Fitting an antibody Fv to an acidic face of a heavy-metal-associated domain

A surface crowded with carboxylates is awkward to bind, because each one that gets buried needs a polar partner to replace the water it loses. That was the problem at this largely helical site on a heavy-metal-associated domain-containing protein from Eubacteriales. All structures and outcomes here were computed, and none was checked experimentally.

Target: MTKYKIKIDGMGCQKCVDNVERAFAGDGRIKQYEVKVGEAIVECDLTKEELKDLIDDAGYDLETVEEIEKM

Starting Fv: VH: QVQLKQSDAELVKPGASVKISCKASGYTFNSYLMHWVKQKPEQGLDWIGYIGSESGSIKYNEKFKDKVTLTADKSSSTASMHLNSLTSEDSAVYFCKRKEDRLRYWGQGTTLTVSS VL: DILMTQSHKFMSTSVGDRVSITCKASQDLYLPVAWYQQKPGRSPKVLIYSASNRYTGVPDRFTGSGSGTDFTLTISNVQSEDLTDYFCQQTVAPPFTFGVGTKLELK

The two are predicted to dock like this:
């Protein structure tokens, strides 16, 4: 389980936030998340590569990924 | 700009094993997931799994976990899929695919024919 | 596993017509649905990702719509080259399942 801080390109509004939240909610490997315009905090059992793939499928680009806690 | 080149078609006997490769070319610094897809005539497409190019993290479709082994070699930009204990049910076209910054890349496909 | 159902395996149309291909998910997906075109002997070509985002270079006549469980690929002003196979895929969670496909044929 890892806690990431991520920056997401292409998120311009609350609708984009809702879209990313639903993408996270649809993947059981995502445990906790807090999404804001352009960024998110996420706790998950995913690698950086897997997060990138998930965000790309939601229609956005994962810009940066920072591990802030490993549990 | 990324191109995915897969290995040539294979004709193999039942019970054998085969390795299908997928080499990425073009300019890329990013790590990625290489996905694999099976297509049988008249049955459509089955997602097999993926492997991370740097992490080596793997996810299999449970349908294929005893049939398929995925590997990746970062230094050669090559992902490979090993299929064991081949039967006629494994005859199909196999594709690799990857995504990068909303761009989608598919390999040309590798036809596997399992025949006695 | 999330099942993707394309209810029509075959659809007949004419050049210049408007046709809609449907795909139904077994659970609420919201947006991560892709649409592909595949011509005989070729790799699938992505048309739409995230339900409605047209992929680079895809003609305007291809439109994706829908959310939740019901998704549609609409082809306006059908061209002869459009008479081929179309697949949907959910890209929400592994296994990333496909619909069985819909073949567009000349009426």
């Amino acid at each position: 389980m890892t806690k990431y801080k991520i920056k997401i390109d292409g998120m311009g509004c609350q609708k984009c936030v809702d879209n990313v939240e639903r993408a996270f909610a649809g993947d059981g490997r995502i445990k906790q998340y807090e999404v804001k315009v352009g960024e998110a905090i996420v706790e998950c059992d995913l690698t950086k590569e897997e997060l990138k793939d998930l965000i790309d499928d939601a229609g956005y680009d994962l810009e940066t990924v920072e591990e802030i806690e490993k549990m | 700009q990324v191109q995915l080149k897969q290995s040539d078609a294979e004709l193999v006997k039942p019970g054998a094993s085969v390795k299908i490769s997928c080499k990425a070319s073009g300019y890329t610094f990013n790590s990625y997931l290489m996905h694999w897809v099976k297509q049988k005539p008249e049955q459509g497409l089955d997602w097999i799994g993926y492997i991370g190019s740097e992490s080596g993290s793997i996810k299999y479709n449970e349908k294929f976990k005893d049939k398929v082994t995925l590997t990746a070699d970062k230094s050669s930009s090559t992902a490979s899929m090993h299929l064991n204990s081949l039967t006629s049910e494994d005859s199909a076209v196999y594709f690799c695919k990857r995504k990068e910054d909303r761009l989608r890349y598919w390999g040309q496909g590798t036809t596997l024919t399992v025949s006695s | 596993d999330i099942l993707m159902t394309q209810s029509h395996k075959f659809m007949s149309t004419s050049v210049g017509d408007r046709v809609s291909i449907t795909c139904k998910a077994s659970q609420d997906l919201y947006l991560p649905v892709a649409w592909y075109q595949q011509k005989p002997g070729r790799s699938p070509k992505v048309l739409i990702y995230s339900a409605s985002n047209r992929y680079t270079g895809v003609p305007d006549r291809f439109t994706g719509s829908g959310s939740g469980t019901d998704f549609t690929l609409t082809i306006s002003n059908v061209q002869s080259e459009d008479l081929t196979d179309y697949f949907c895929q959910q890209t929400v969670a592994p296994p990333f399942t496909f619909g069985v496909g819909t073949k567009l044929e000349l009426k």

Binder residues carry HC or LC for heavy or light chain, and unprefixed residues are the target's. Numbering is sequential along each chain. Initially, the HC loops faced Glu49, Glu50, Asp53, Asp56, Asp57 and Asp61, while the LC reached Asn19, Arg22 and Gly26.

1. The first design carried LC F96Y, at a CDR-L3 position with no stable target contact. The predicted outcome for binding was essentially no change. The tyrosine only grazed Arg29, probably too lightly to matter, and the start remained the running best.

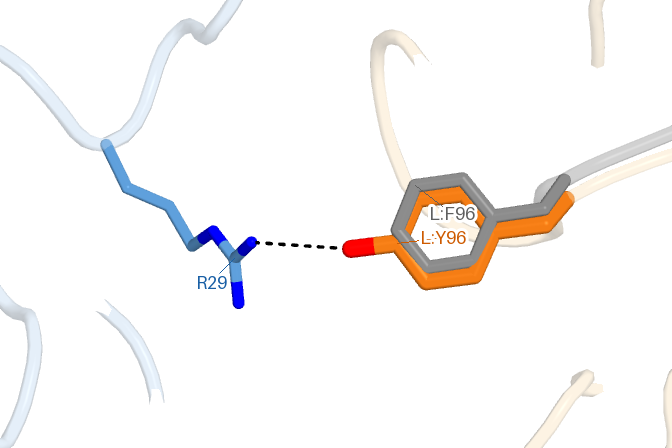
LC F96Y near Arg29, with the old side chain gray, the new one orange and target residues blue. Dashes in these pictures mark polar contacts in a single prediction; the discussion ignores those that don't recur across predictions.

2. HC Y32H and LC Y30H came together. HC Tyr32 had brushed Glu49, while LC Tyr30 lay against Asn19 and Arg22, hydrogen-bonding to Asn19. This design was predicted to outbind the running best, and both mutations were kept. HC His32 made a backbone hydrogen bond to Glu49, and LC His30 retained the tyrosine's contacts while adding a hydrogen bond to Arg22. The smaller polar rings may have fitted better, though neither can be credited alone.

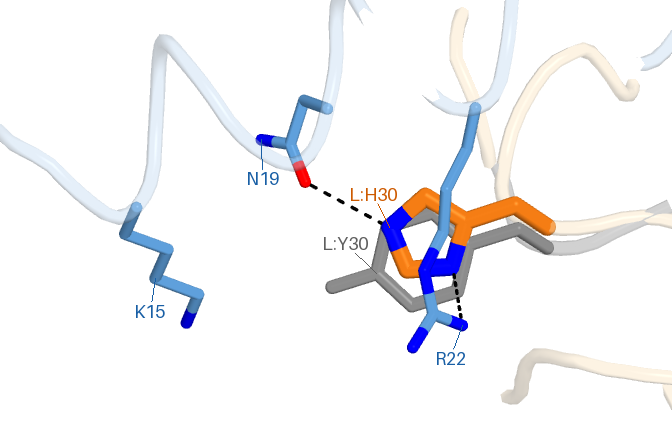
LC Y30H with Lys15, Asn19 and Arg22.

3. HC Y50F altered a tyrosine that hydrogen-bonded to Arg29 and Glu50 and rested on the latter. In the model it seemed strongly unfavorable to binding and was dropped. Phenylalanine preserved the packing but neither hydrogen bond, which suggests that the hydroxyl was the valuable part.

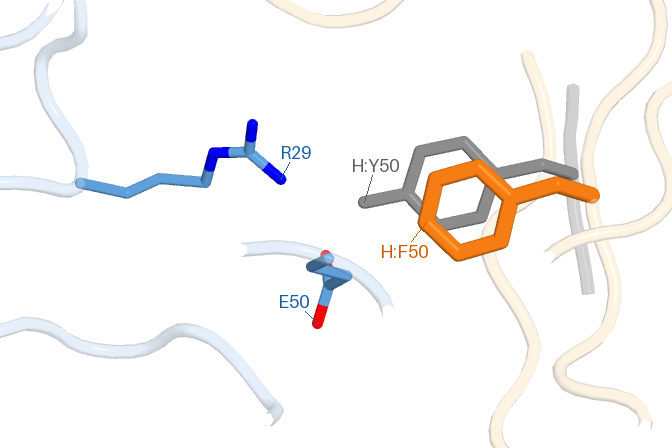
HC Y50F with Arg29 and Glu50.

4. Consider HC R102T with LC L31I. HC Arg102 had a salt bridge to Asp61 and a hydrogen bond to the Gly59 backbone, and LC Leu31 touched Asn19. The pair worsened predicted binding and was discarded. Threonine only skimmed Gly59, isoleucine made no lasting contact, and LC His30 lost its hydrogen bond to Asn19. Losses on either chain could have been responsible.

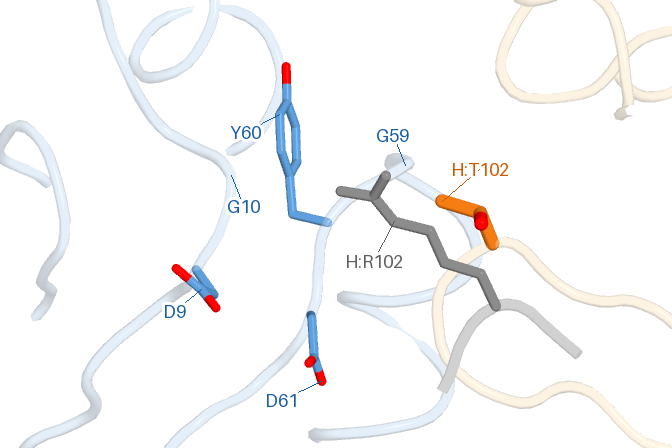
HC R102T with Gly59, Tyr60 and Asp61.

5. HC H35R and LC H30D replaced histidines that hydrogen-bonded to Asp53 and to Asn19 and Arg22, respectively. The computed outcome was a steep decline in binding, and neither was kept. The complex could not be placed reliably, so the cause is uncertain. Arginine may have been too long despite its attractive charge, or aspartate a poor substitute for the ring.

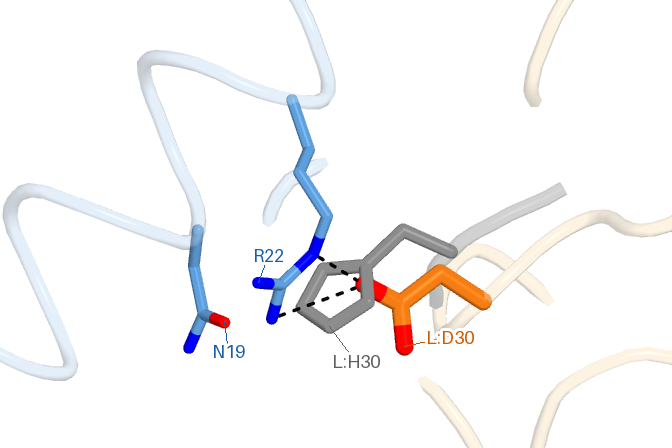
LC H30D with Asn19 and Arg22.

6. HC G52Y put a large ring where glycine had just reached Glu49. This design was predicted to fall far short of the running best. No trustworthy binding arrangement emerged, perhaps because CDR-H2 lacked room for tyrosine or needed glycine's backbone freedom.

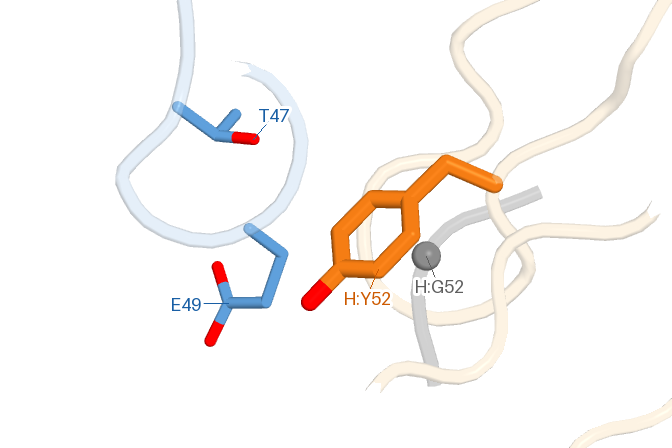
HC G52Y with Thr47 and Glu49.

7. HC S57Y enlarged a serine in glancing contact with Thr47 and Glu50. It appeared inconsequential for predicted binding, so serine stayed. Tyrosine packed against both residues and HC Arg104 gained a salt bridge to Asp57, but LC His30 lost its packing on Asn19. The gains and losses may have cancelled.

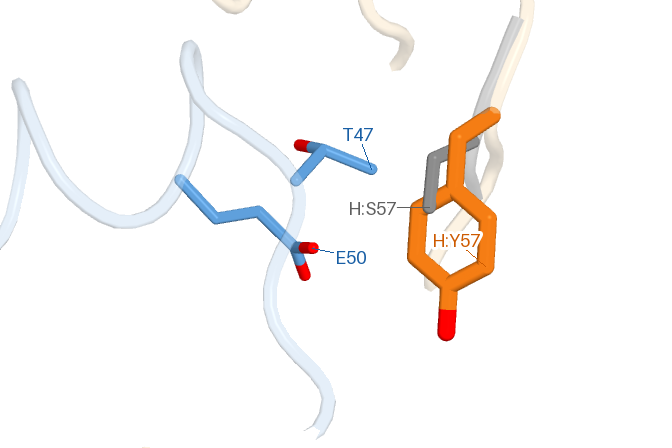
HC S57Y with Thr47 and Glu50.

8. Take HC E54N, at a residue whose backbone hydrogen-bonded to Glu49. It sharply worsened modelled binding and was rejected. That bond survived, while the distant LC His30 lost its Asn19 packing and Arg22 hydrogen bond. The local contacts did not explain why removing an acid beside an acid should cost so much.

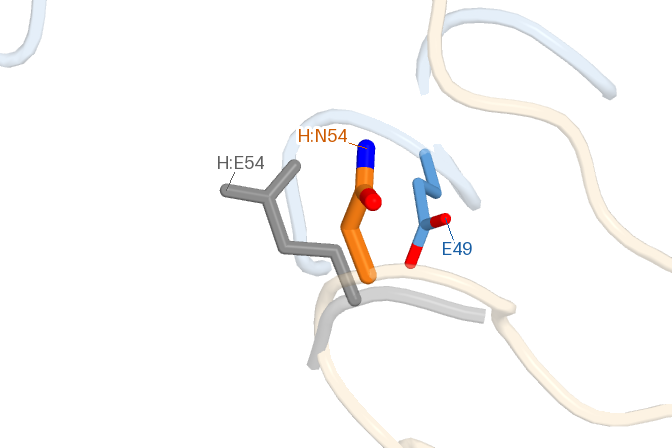
HC E54N with Glu49.

9. LC S50Y changed a CDR-L2 serine that hydrogen-bonded to the Ala58 backbone. The predicted result was a large decline in binding, and serine was retained. Tyrosine lay against Asn19 and Ala58 and bonded to the Asn19 backbone instead, while LC His30 and LC Leu31 stopped packing on Asn19. The ring probably displaced its neighbors as well as sacrificing the serine's bond.

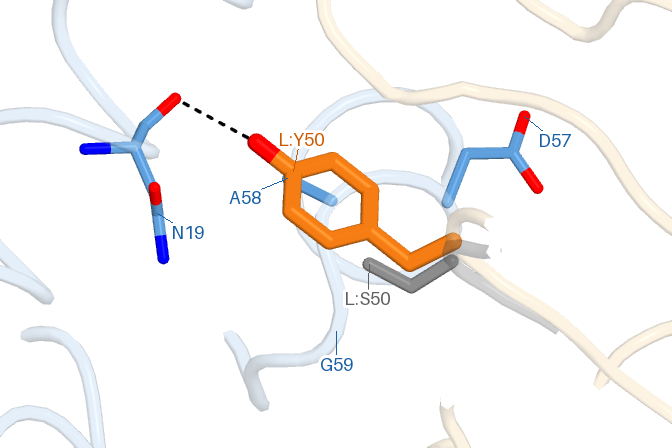
LC S50Y with Asn19, Asp57, Ala58 and Gly59.

10. LC T91Y replaced a CDR-L3 threonine nestled against Asp57. The design was expected to bind far less well than the running best. Its placement was too uncertain to read contacts from, but a bulky ring may not have fitted there.

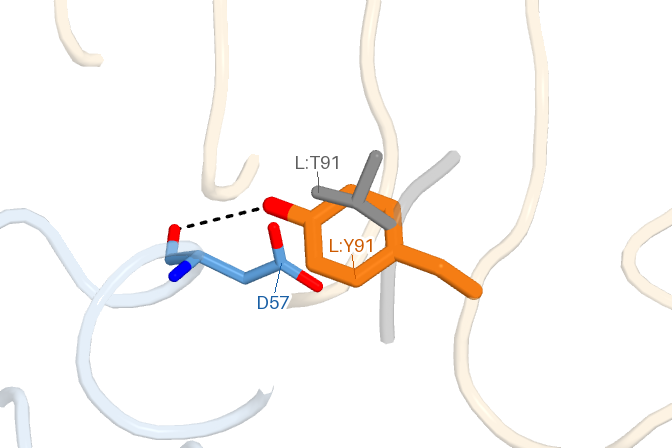
LC T91Y with Asp57.

11. HC E100S, at a position without persistent target contact, was paired with LC L31V, which shortened the leucine on Asn19. Together they seemed unfavorable to computed binding and were set aside. Serine also stayed clear of the target and valine still touched Asn19, but LC His30 lost both hydrogen bonds and its Asn19 packing. As in design 4, a beta-branched neighbor may have disturbed that histidine, although neither design isolated the effect.

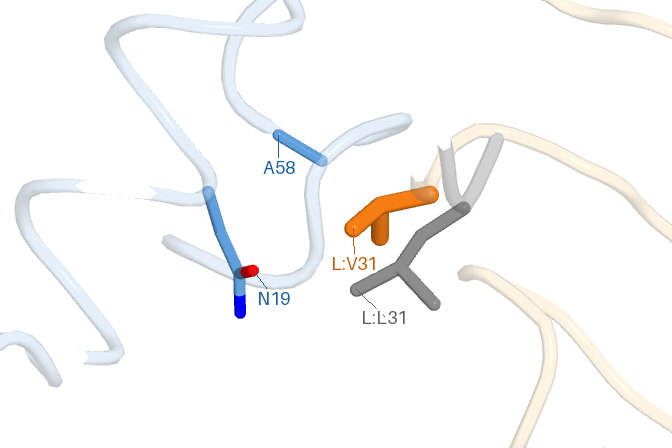
LC L31V with Asn19 and Ala58.

12. Consider HC L33H, at a leucine packed against Glu49, Glu50 and Asp53. It greatly worsened predicted binding and was not kept. The model settled on no dependable complex. Even acidic side chains have nonpolar stems, and leucine plausibly fitted these better than a flat polar ring could.

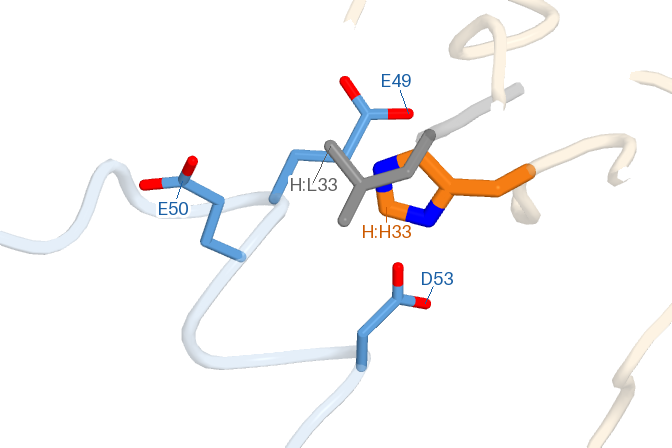
HC L33H with Glu49, Glu50 and Asp53.

13. HC S57T and LC S50L changed the serine brushing Thr47 and Glu50 and the serine bonded to Ala58. The modelled outcome was a decline in binding, leaving the running best in place. Threonine made the same light contacts. Leucine packed on Asn19 and Ala58 without the hydrogen bond, and LC His30 lost its bonds to Asn19 and Arg22. The resemblance to design 9 makes the LC mutation the likelier cause, without proving it.

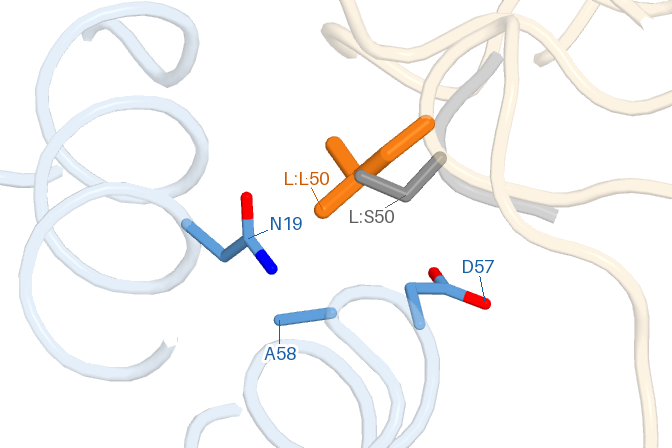
LC S50L with Asn19, Asp57 and Ala58, the old binder superimposed on the new pose.

14. HC D101H replaced a CDR-H3 aspartate that formed a salt bridge with Lys52 but sat near the like-charged Asp61. This design was predicted to outbind the running best and took its place. Histidine packed against Asp61 and hydrogen-bonded to it. Turning repulsion into a contact apparently outweighed the lost salt bridge.

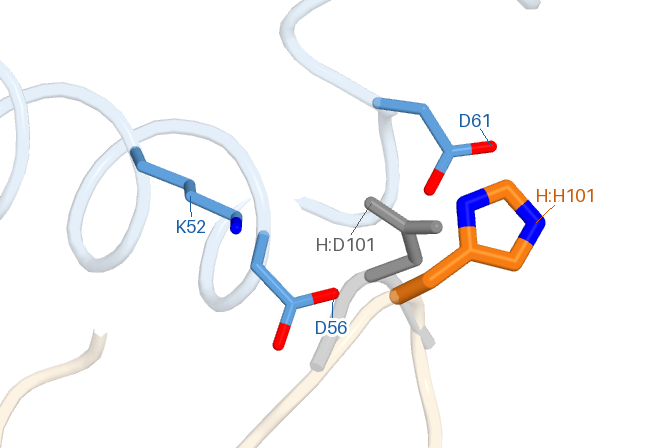
HC D101H with Lys52, Asp56 and Asp61.

15. HC S55A trimmed a serine that touched Thr47 and hydrogen-bonded to Glu49 through both backbone and side chain. It seemed favorable to predicted binding and was carried forward. Alanine only grazed Thr47, and HC His32 lost its bond to Glu49, but HC Glu54 gained packing on Lys48 and hydrogen bonds to the Lys48 and Glu49 backbones. The loop may have settled into a better position.

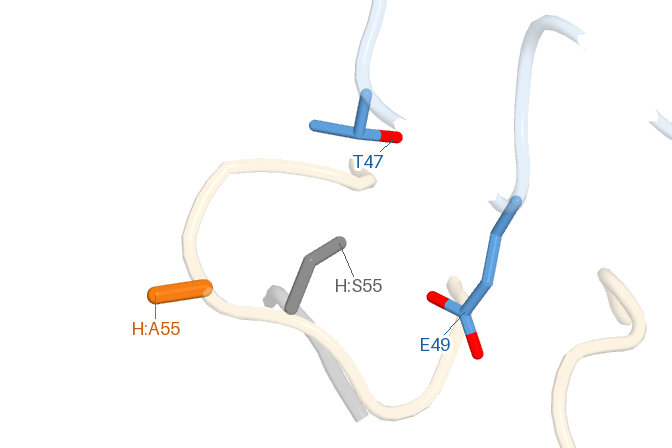
HC S55A with Thr47 and Glu49.

16. Take HC R102P, at the arginine that paired with Asp61, bonded to the Gly59 backbone and reached Asp56 through its own backbone. It improved computed binding and was kept. Proline made no sustained contact and LC Tyr49 left Gly59, yet HC His101 gained packing on Asp56 and Gly59, as did HC His32 on Lys52. Proline may have shaped CDR-H3 around HC His101. The threonine of design 4 lacked both that rigidity and that neighbor.

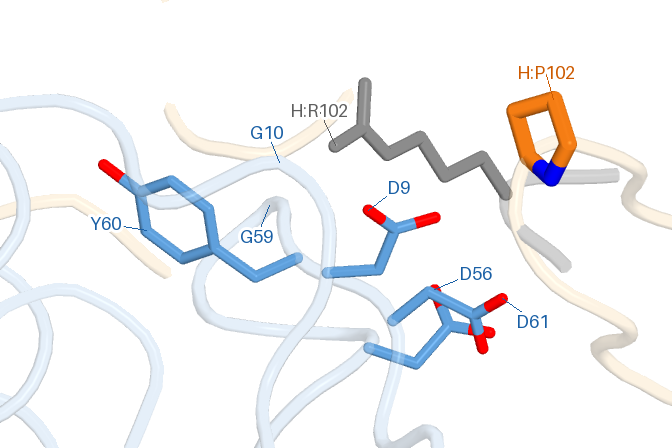
HC R102P with Asp56, Gly59, Tyr60 and Asp61.

The best design overall combined HC Y32H, S55A, D101H and R102P with LC Y30H. It was predicted to bind far better than the start, with a confidently modelled interface.

Final Fv: VH: QVQLKQSDAELVKPGASVKISCKASGYTFNSHLMHWVKQKPEQGLDWIGYIGSEAGSIKYNEKFKDKVTLTADKSSSTASMHLNSLTSEDSAVYFCKRKEHPLRYWGQGTTLTVSS VL: DILMTQSHKFMSTSVGDRVSITCKASQDLHLPVAWYQQKPGRSPKVLIYSASNRYTGVPDRFTGSGSGTDFTLTISNVQSEDLTDYFCQQTVAPPFTFGVGTKLELK

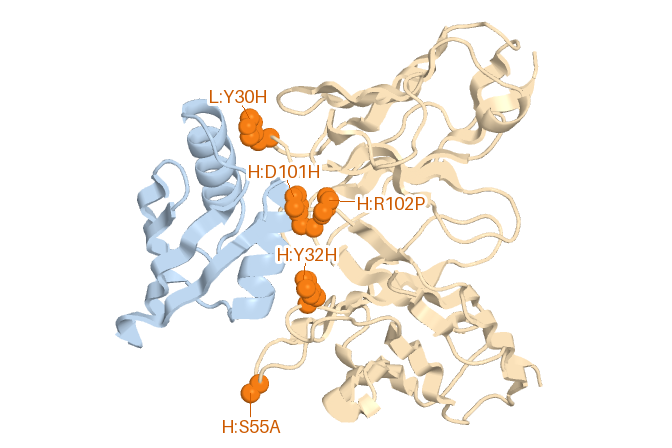
The whole final complex, with the target pale blue, the binder pale orange and the mutated side chains as orange spheres.

For this target, the predictions favored meeting the central acids with positive charges and hydrogen-bond donors: HC Lys99 at Asp53 and Asp57, HC Arg104 at Asp56 and HC His35 at Asp53, though none was varied alone. Beside them, they favored aliphatic packing from HC Leu33 and the hydroxyl of HC Tyr50 at Arg29 and Glu50. Histidines suited the flanks, with LC His30 at Asn19 and Arg22 and HC His101, followed by proline, at Asp61. CDR-H2 did best with HC Glu54 retained and alanine next to it.

The predictions argued against bulk at HC Gly52, LC Ser50 and LC Thr91, an acid facing Asp61 and, more tentatively, beta-branching at LC Leu31. Charge alone was a poor guide, since removing one glutamate hurt modelled binding while giving up a salt-bridged arginine for proline helped it.